Editing a nanobody against ribosomal protein uL24

The target is bacterial large ribosomal subunit protein uL24: MNLKAKKRMAAAVPRVHFKKGDTVIVLSGEDKRKTGKVLQVLPGSGRALVEGIRMVKKHMRKTQDNPKGGIVEKEAPLPVCKLRLFDPAHKAAGKTA

The starting nanobody, numbered sequentially along its chain, is: QVQLQESGGGLVQPGGSLRLSCAASGDISNILYFGWYRQAPGHQRELVAVKFSSGRTEYTESVKGRFTISRDNARKMVYLQMNSLKPEDTAVYYCNAEELPEGGDYDDAADYWGQGTQVTVSS

Backbone model:
């Protein structure tokens, strides 16, 4: 029996274990160790928007509703596989050193 | 490896204040967060406050506005300032940290706990 094979869950898009409003921690990539609140989950692509993380510049076009336009910073989607839920209830229960 | 040691607990009257300290030893450069948990007799351990390496803080609802978590990186100290203490704050308070080592993957996260310091609030 291969323990590594058991740890690899071969799924097209894994189910998301967190929702809007949850706090998550980035475990890998350029934003490793950053934290933020989930703004939106994108289940079809297995990604999420996290407050203050992976900020990109977006050029906003001038419209009647936004006549100034300009460059703003917005969160870009992150793969959920890079994110872990901060779950203090789980951490508190049954932990041994 | 990280080791945590709490201090500053004691007996106080309701409405009083205490400042808990947590001394961290070892390399703290890869810590994801420091937190304070507490456990009253017969109850589950619960989160009190957390300070993430990003600077973000979160508190359990019952302590908001009364408790403040802070961190002094130069001294490797984490503090919990507890004001307006109530009898329901009586518990053993634990310092906690979680580390994701440099170069580690998702399974390499390590969890560290201190041994606890008693806080007793009684009239």
């Amino acid at each position: 029996m291969n323990l590594k094979a058991k740890k690899r869950m071969a799924a097209a898009v894994p189910r998301v274990h967190f929702k809007k409003g949850d706090t998550v921690i980035v475990l890998s990539g350029e934003d490793k160790r950053k934290t933020g609140k989930v703004l939106q989950v994108l289940p079809g692509s297995g990604r999420a928007l996290v407050e203050g993380i992976r900020m990109v510049k977006k050029h906003m076009r001038k419209t009647q509703d936004n006549p100034k336009g300009g460059i703003v910073e917005k969160e870009a989607p992150l793969p959920v596989c890079k994110l872990r839920l901060f779950d203090p209830a789980h951490k508190a229960a049954g932990k041994t050193a | 490896q990280v080791q945590l040691q709490e201090s500053g607990g004691g007996l106080v009257q309701p409405g009083g204040s205490l400042r808990l300290s947590c001394a961290a030893s070892g390399d703290i450069s890869n810590i994801l967060y420091f937190g304070w948990y507490r456990q009253a007799p017969g109850h589950q351990r619960e989160l009190v406050a957390v300070k993430f390496s990003s600077g973000r803080t979160e508190y359990t609802e019952s302590v908001k506005g009364r408790f403040t978590i802070s961190r002094d990186n130069a001294r490797k100290m984490v503090y919990l300032q507890m004001n307006s203490l109530k009898p329901e704050d009586t518990a053993v308070y634990y310092c906690n940290a979680e580390e994701l080592p440099e170069g580690g993957d998702y399974d390499d996260a390590a969890d560290y706990w201190g041994q606890g310091t008693q806080v007793t609030v009684s009239s």

All structures and changes in binding described here are computational predictions, not measurements.

The first candidate, Y33L, ranks level with the starting design, our initial reference. In CDR1, the tyrosine lies against target I25, F86 and K91 and hydrogen bonds to that lysine. Leucine keeps only the F86 contact, but binder N96 picks up a hydrogen bond to K91, which may compensate. The reference stays.

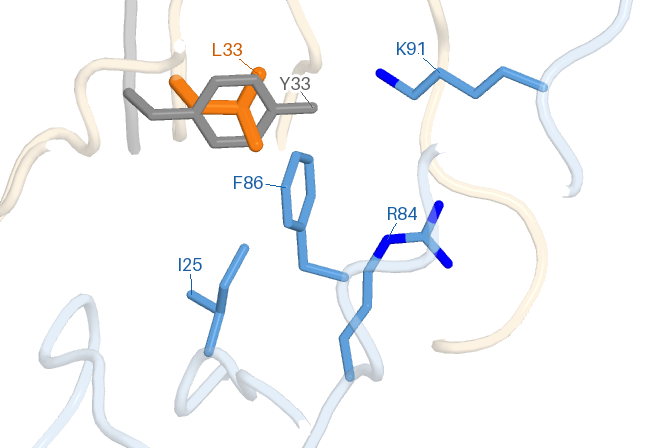
Y33L beside target I25, R84, F86 and K91, with the old side chain gray, the new one orange and target residues blue. Dashes in these pictures mark polar contacts in a single prediction; the discussion ignores those that don't recur across predictions.

With E98D/Y106D, both in CDR3, predicted affinity is essentially unchanged. The shorter acid at 98 still pairs with target R84 and K91, while binder D106 stays against target L27 and adds a salt bridge to R84. Binder S53 and L100 each lose a contact, perhaps offsetting this. Neither edit is kept.

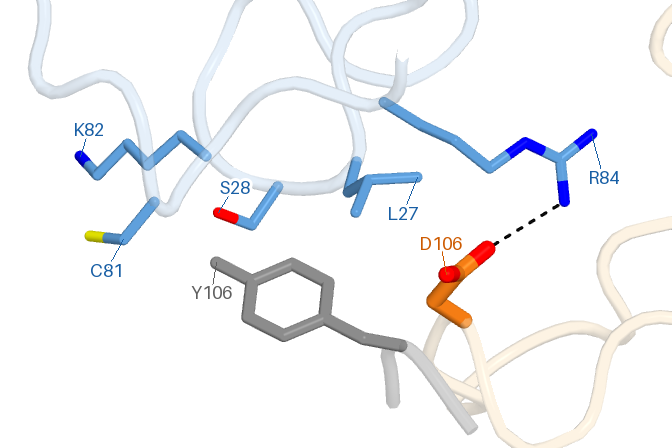
Y106D near target L27, K82 and R84.

F52I scores far below the reference. The CDR2 phenylalanine covers a patch formed by target T23, I25, T35 and F86, and with isoleucine the model cannot settle on a binding position. A shorter, branched side chain probably cannot replace that broad, flat ring.

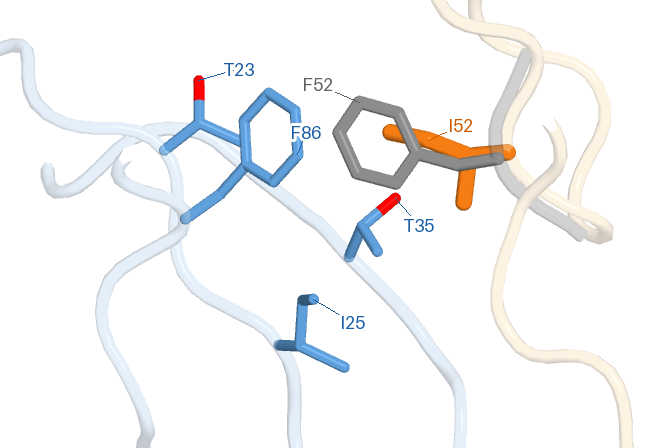
F52I, overlaid on the earlier design's pose, with target T23, I25, T35 and F86.

F52Y is expected to be a much weaker binder. It adds only a hydroxyl, yet no dependable placement emerges. The site may lack room, or a hydrogen-bonding partner, for a polar group at the ring's tip.

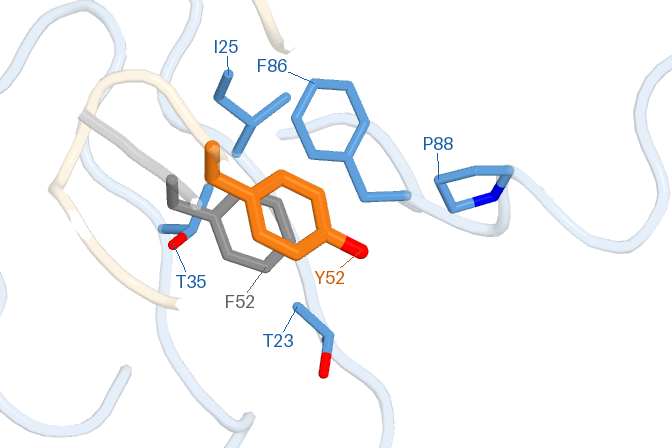
F52Y with target T23, I25, T35, F86 and P88.

For D111E, the ranking holds about steady. Either acid at this CDR3 position forms a salt bridge with target K91, so the extra methylene seems tolerated, although binder W113 loses touch with that lysine. Aspartate stays.

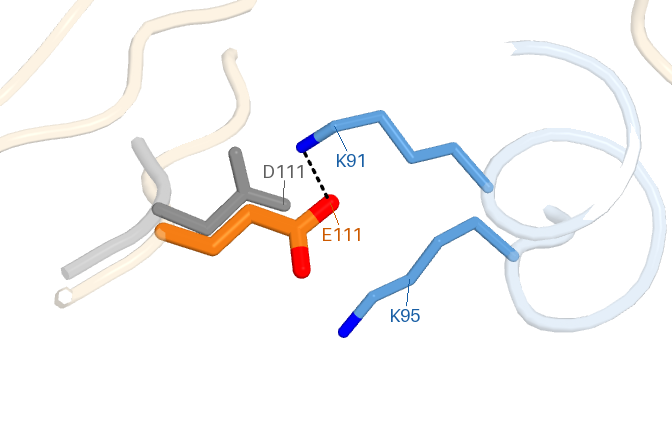
D111E beside target K91 and K95.

Predicted affinity increases with A109L. The CDR3 alanine only grazes target R84, whereas leucine rests against both that arginine and target L27. The added nonpolar contact apparently outweighs the loss of binder E98's salt bridge to target K91. This becomes the reference.

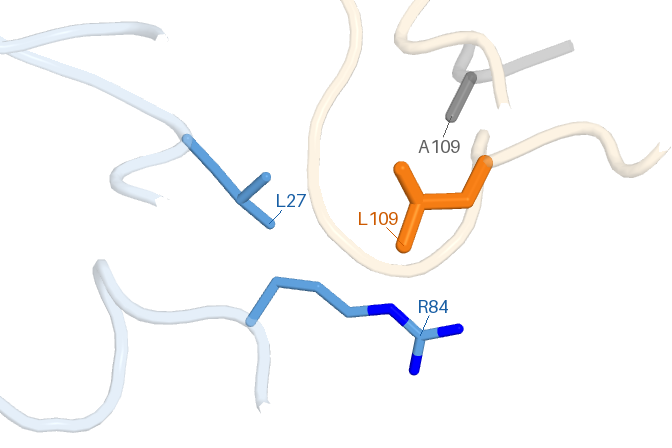
A109L with target L27 and R84.

V50L ranks far lower than the new reference. The CDR2 valine sits against target F86, and leucine leaves the complex without a reliable arrangement. My reading is that the space is too snug for a longer, differently branched side chain.

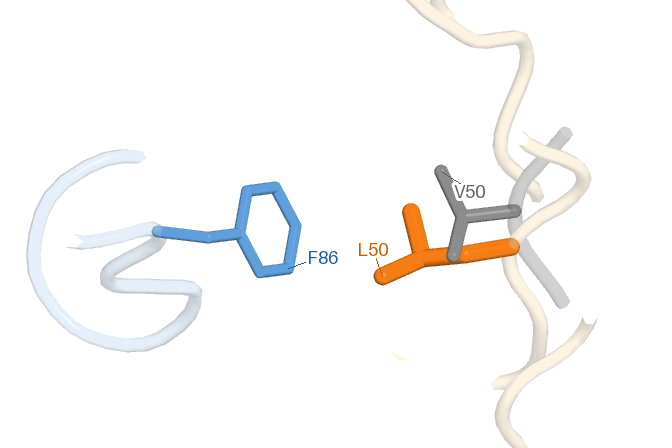
V50L next to target F86.

G104P makes no appreciable difference to predicted affinity. The CDR3 glycine just brushes target K4, and proline has no consistent partner. A few contacts lapse elsewhere, but this part of the loop seems peripheral. The edit is not carried forward.

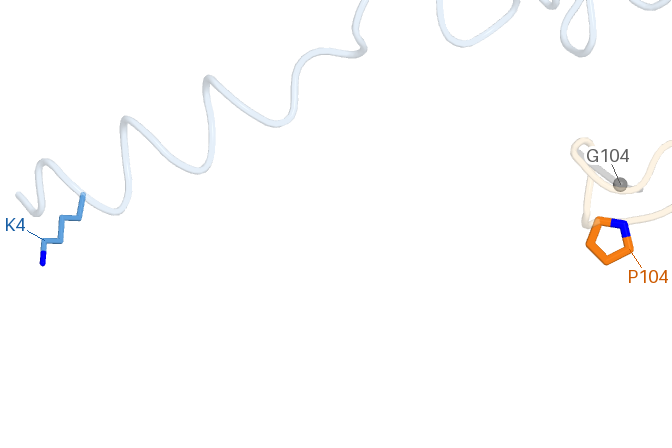
G104P and target K4.

Predicted affinity decreases sharply with L32P/Y33H. In the reference, binder L32 lies against target I25 and R33, while binder Y33 reaches target I25, F86 and K91. The candidate cannot be placed with confidence. Proline may distort CDR1 and histidine may be too polar here, but their effects cannot be separated.

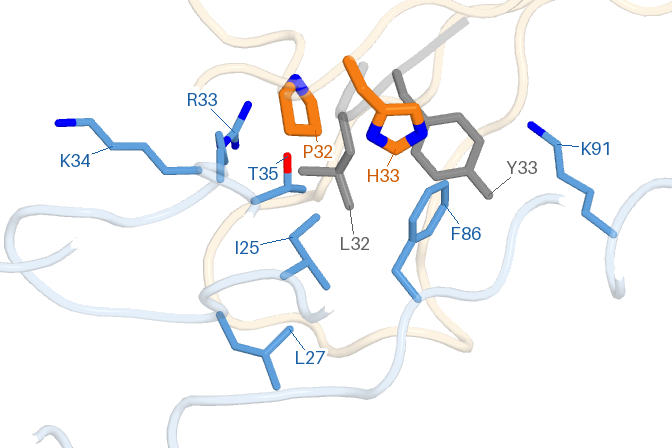
L32P/Y33H near target I25, L27, R33, F86 and K91.

Y33T/F52G scores below the reference. Of all the contacts the two rings made, only threonine's with target F86 and a glancing one from glycine remain. The nanobody shifts, and the backbone of binder S29 and I31 takes over from N30 in bonding to target R33. That repositioning may be why this pair fares less badly than isoleucine or tyrosine at 52.

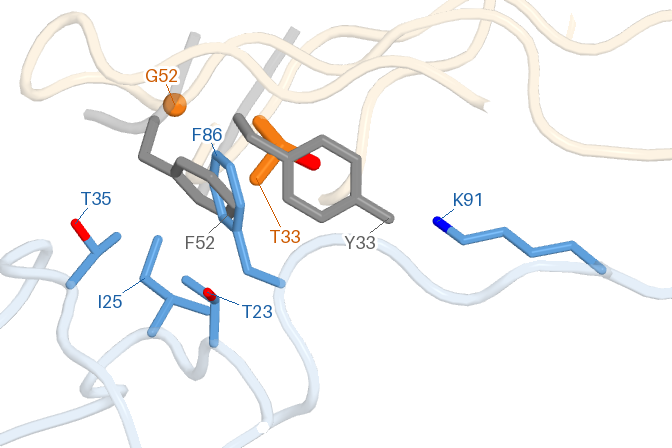
Y33T/F52G with target T23, I25, T35, F86 and K91.

F52H ranks far lower. The phenylalanine's contacts with target T23, I25, T35 and F86 give way to an uncertain placement. Histidine is flat but smaller and more polar, so the patch seems to favor phenylalanine's particular combination of shape and hydrophobicity.

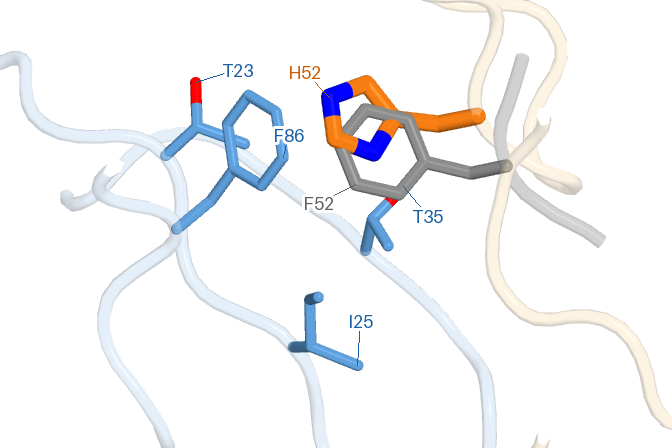
F52H with target T23, I25, T35 and F86.

Y33I/R56S is expected to be a weaker binder. Isoleucine retains target I25 and F86 but loses the hydrogen bond to K91. In CDR2, serine removes a positive charge near target K37, which now pairs with binder E58, but itself scarcely reaches target T35. Binder Y37 and L109 also lose contact with target P88 and L27, respectively. Lost packing may outweigh the better electrostatics, though neither edit can be blamed alone.

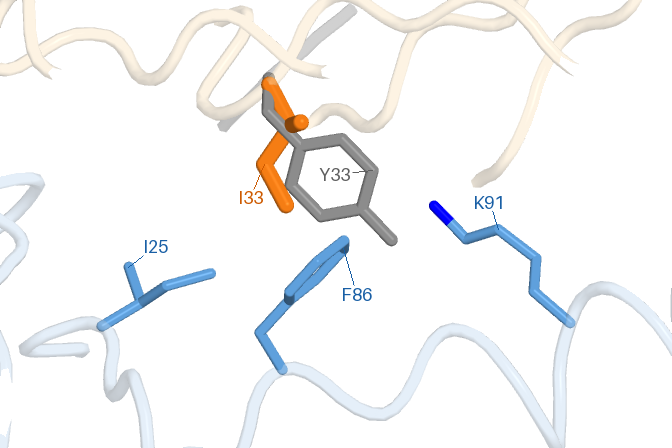
Y33I beside target I25, F86 and K91.

With D111Y, predicted affinity decreases. Tyrosine hydrogen bonds to target R84 and K91 and lies along K91 and K95, but gives up the salt bridge to K91. Since glutamate was tolerated here, negative charge probably matters more than added contact.

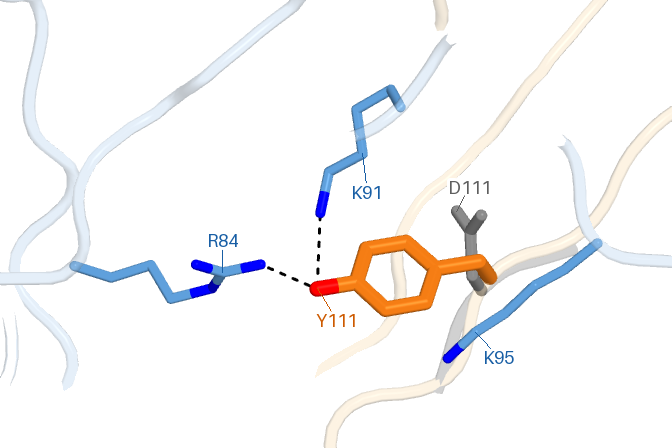
D111Y among target R84, K91 and K95.

R56K/Y106K scores above the reference. Binder R56 pressed against the like-charged target K37, whereas lysine settles on target T35. At 106, lysine keeps target L27 and trades contact with R84 for a hydrogen bond to the L83 backbone, while binder L109 lets go of L27. Reduced repulsion or the new bond could account for the gain. Both edits enter the reference.

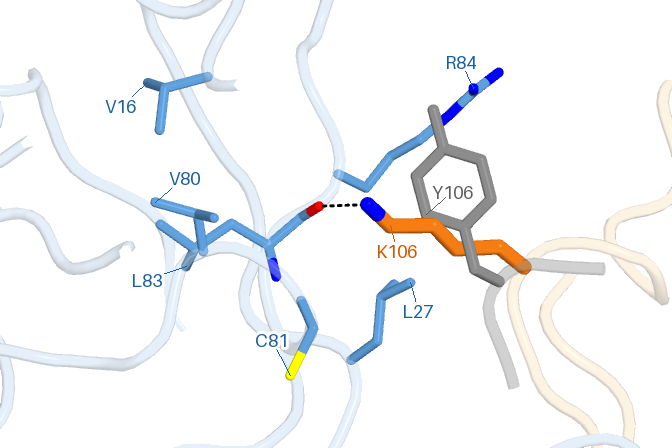
Y106K near target L27, C81, L83 and R84.

S54D ranks higher than that reference. The CDR2 serine hydrogen bonds to target T35. Aspartate preserves this, adds a bond to the T35 backbone and nestles against target K34 and T35, though binder N30 loses its backbone bond to target R33. An acid plausibly suits this basic strand, even without a salt bridge. The edit is kept.

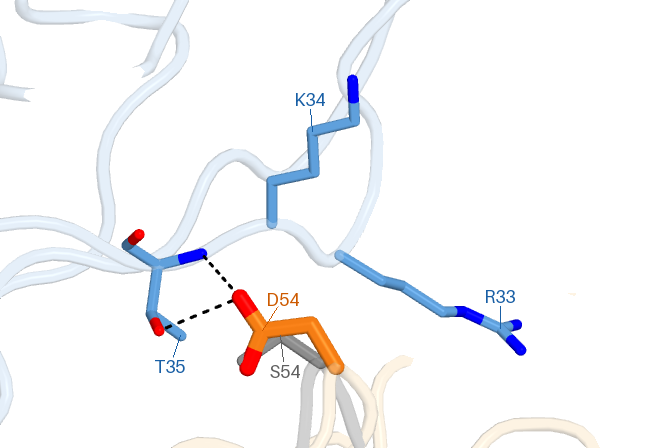
S54D with target R33, K34 and T35.

D107G scores on a par with the reference, which stays. Neither side chain at this CDR3 position makes a lasting contact with the target, and small changes around target K91 appear to cancel.

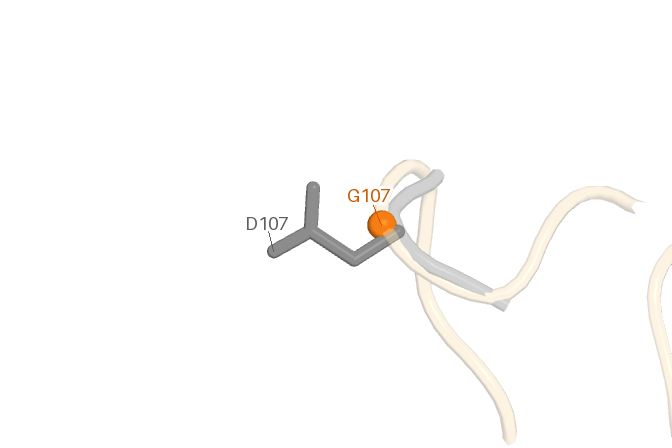
D107G, with no target residue close enough to be drawn.

The best design carries S54D/R56K/Y106K/A109L and ranks far above the start, with a moderately confident predicted interface. Its sequence is: QVQLQESGGGLVQPGGSLRLSCAASGDISNILYFGWYRQAPGHQRELVAVKFSDGKTEYTESVKGRFTISRDNARKMVYLQMNSLKPEDTAVYYCNAEELPEGGDKDDLADYWGQGTQVTVSS

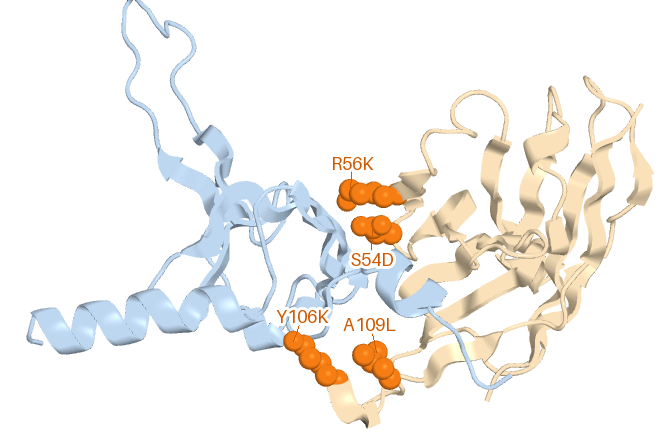
The final complex, with the target pale blue, the binder pale orange and side chains that differ from the start as orange spheres.

The predictions favor a closely fitted nonpolar center over target I25 and F86. Keep phenylalanine at binder 52 and valine at 50, supported by L32 and Y33, with framework Y37 and L47 against target P88. Leucine is tolerated at 33, but every paired edit involving that position ranks lower.

Around this center, the mostly basic target surface favors well-placed acids: binder E98 for target R84 and K91, aspartate or glutamate at 111 for K91, and aspartate at 54 for hydrogen bonds to target T35. Leucine at 109 adds packing against target R84. Lysines at 56 and 106, favored as a pair, both reach target backbone in the final model, so positive charge can be accommodated where it finds a partner.

Avoid reshaping binder 50 or 52, combining proline at 32 with histidine at 33, or exchanging the charge at 111 for aromatic bulk. The edits tried at the outlying loop positions 104 and 107 offer no predicted gain.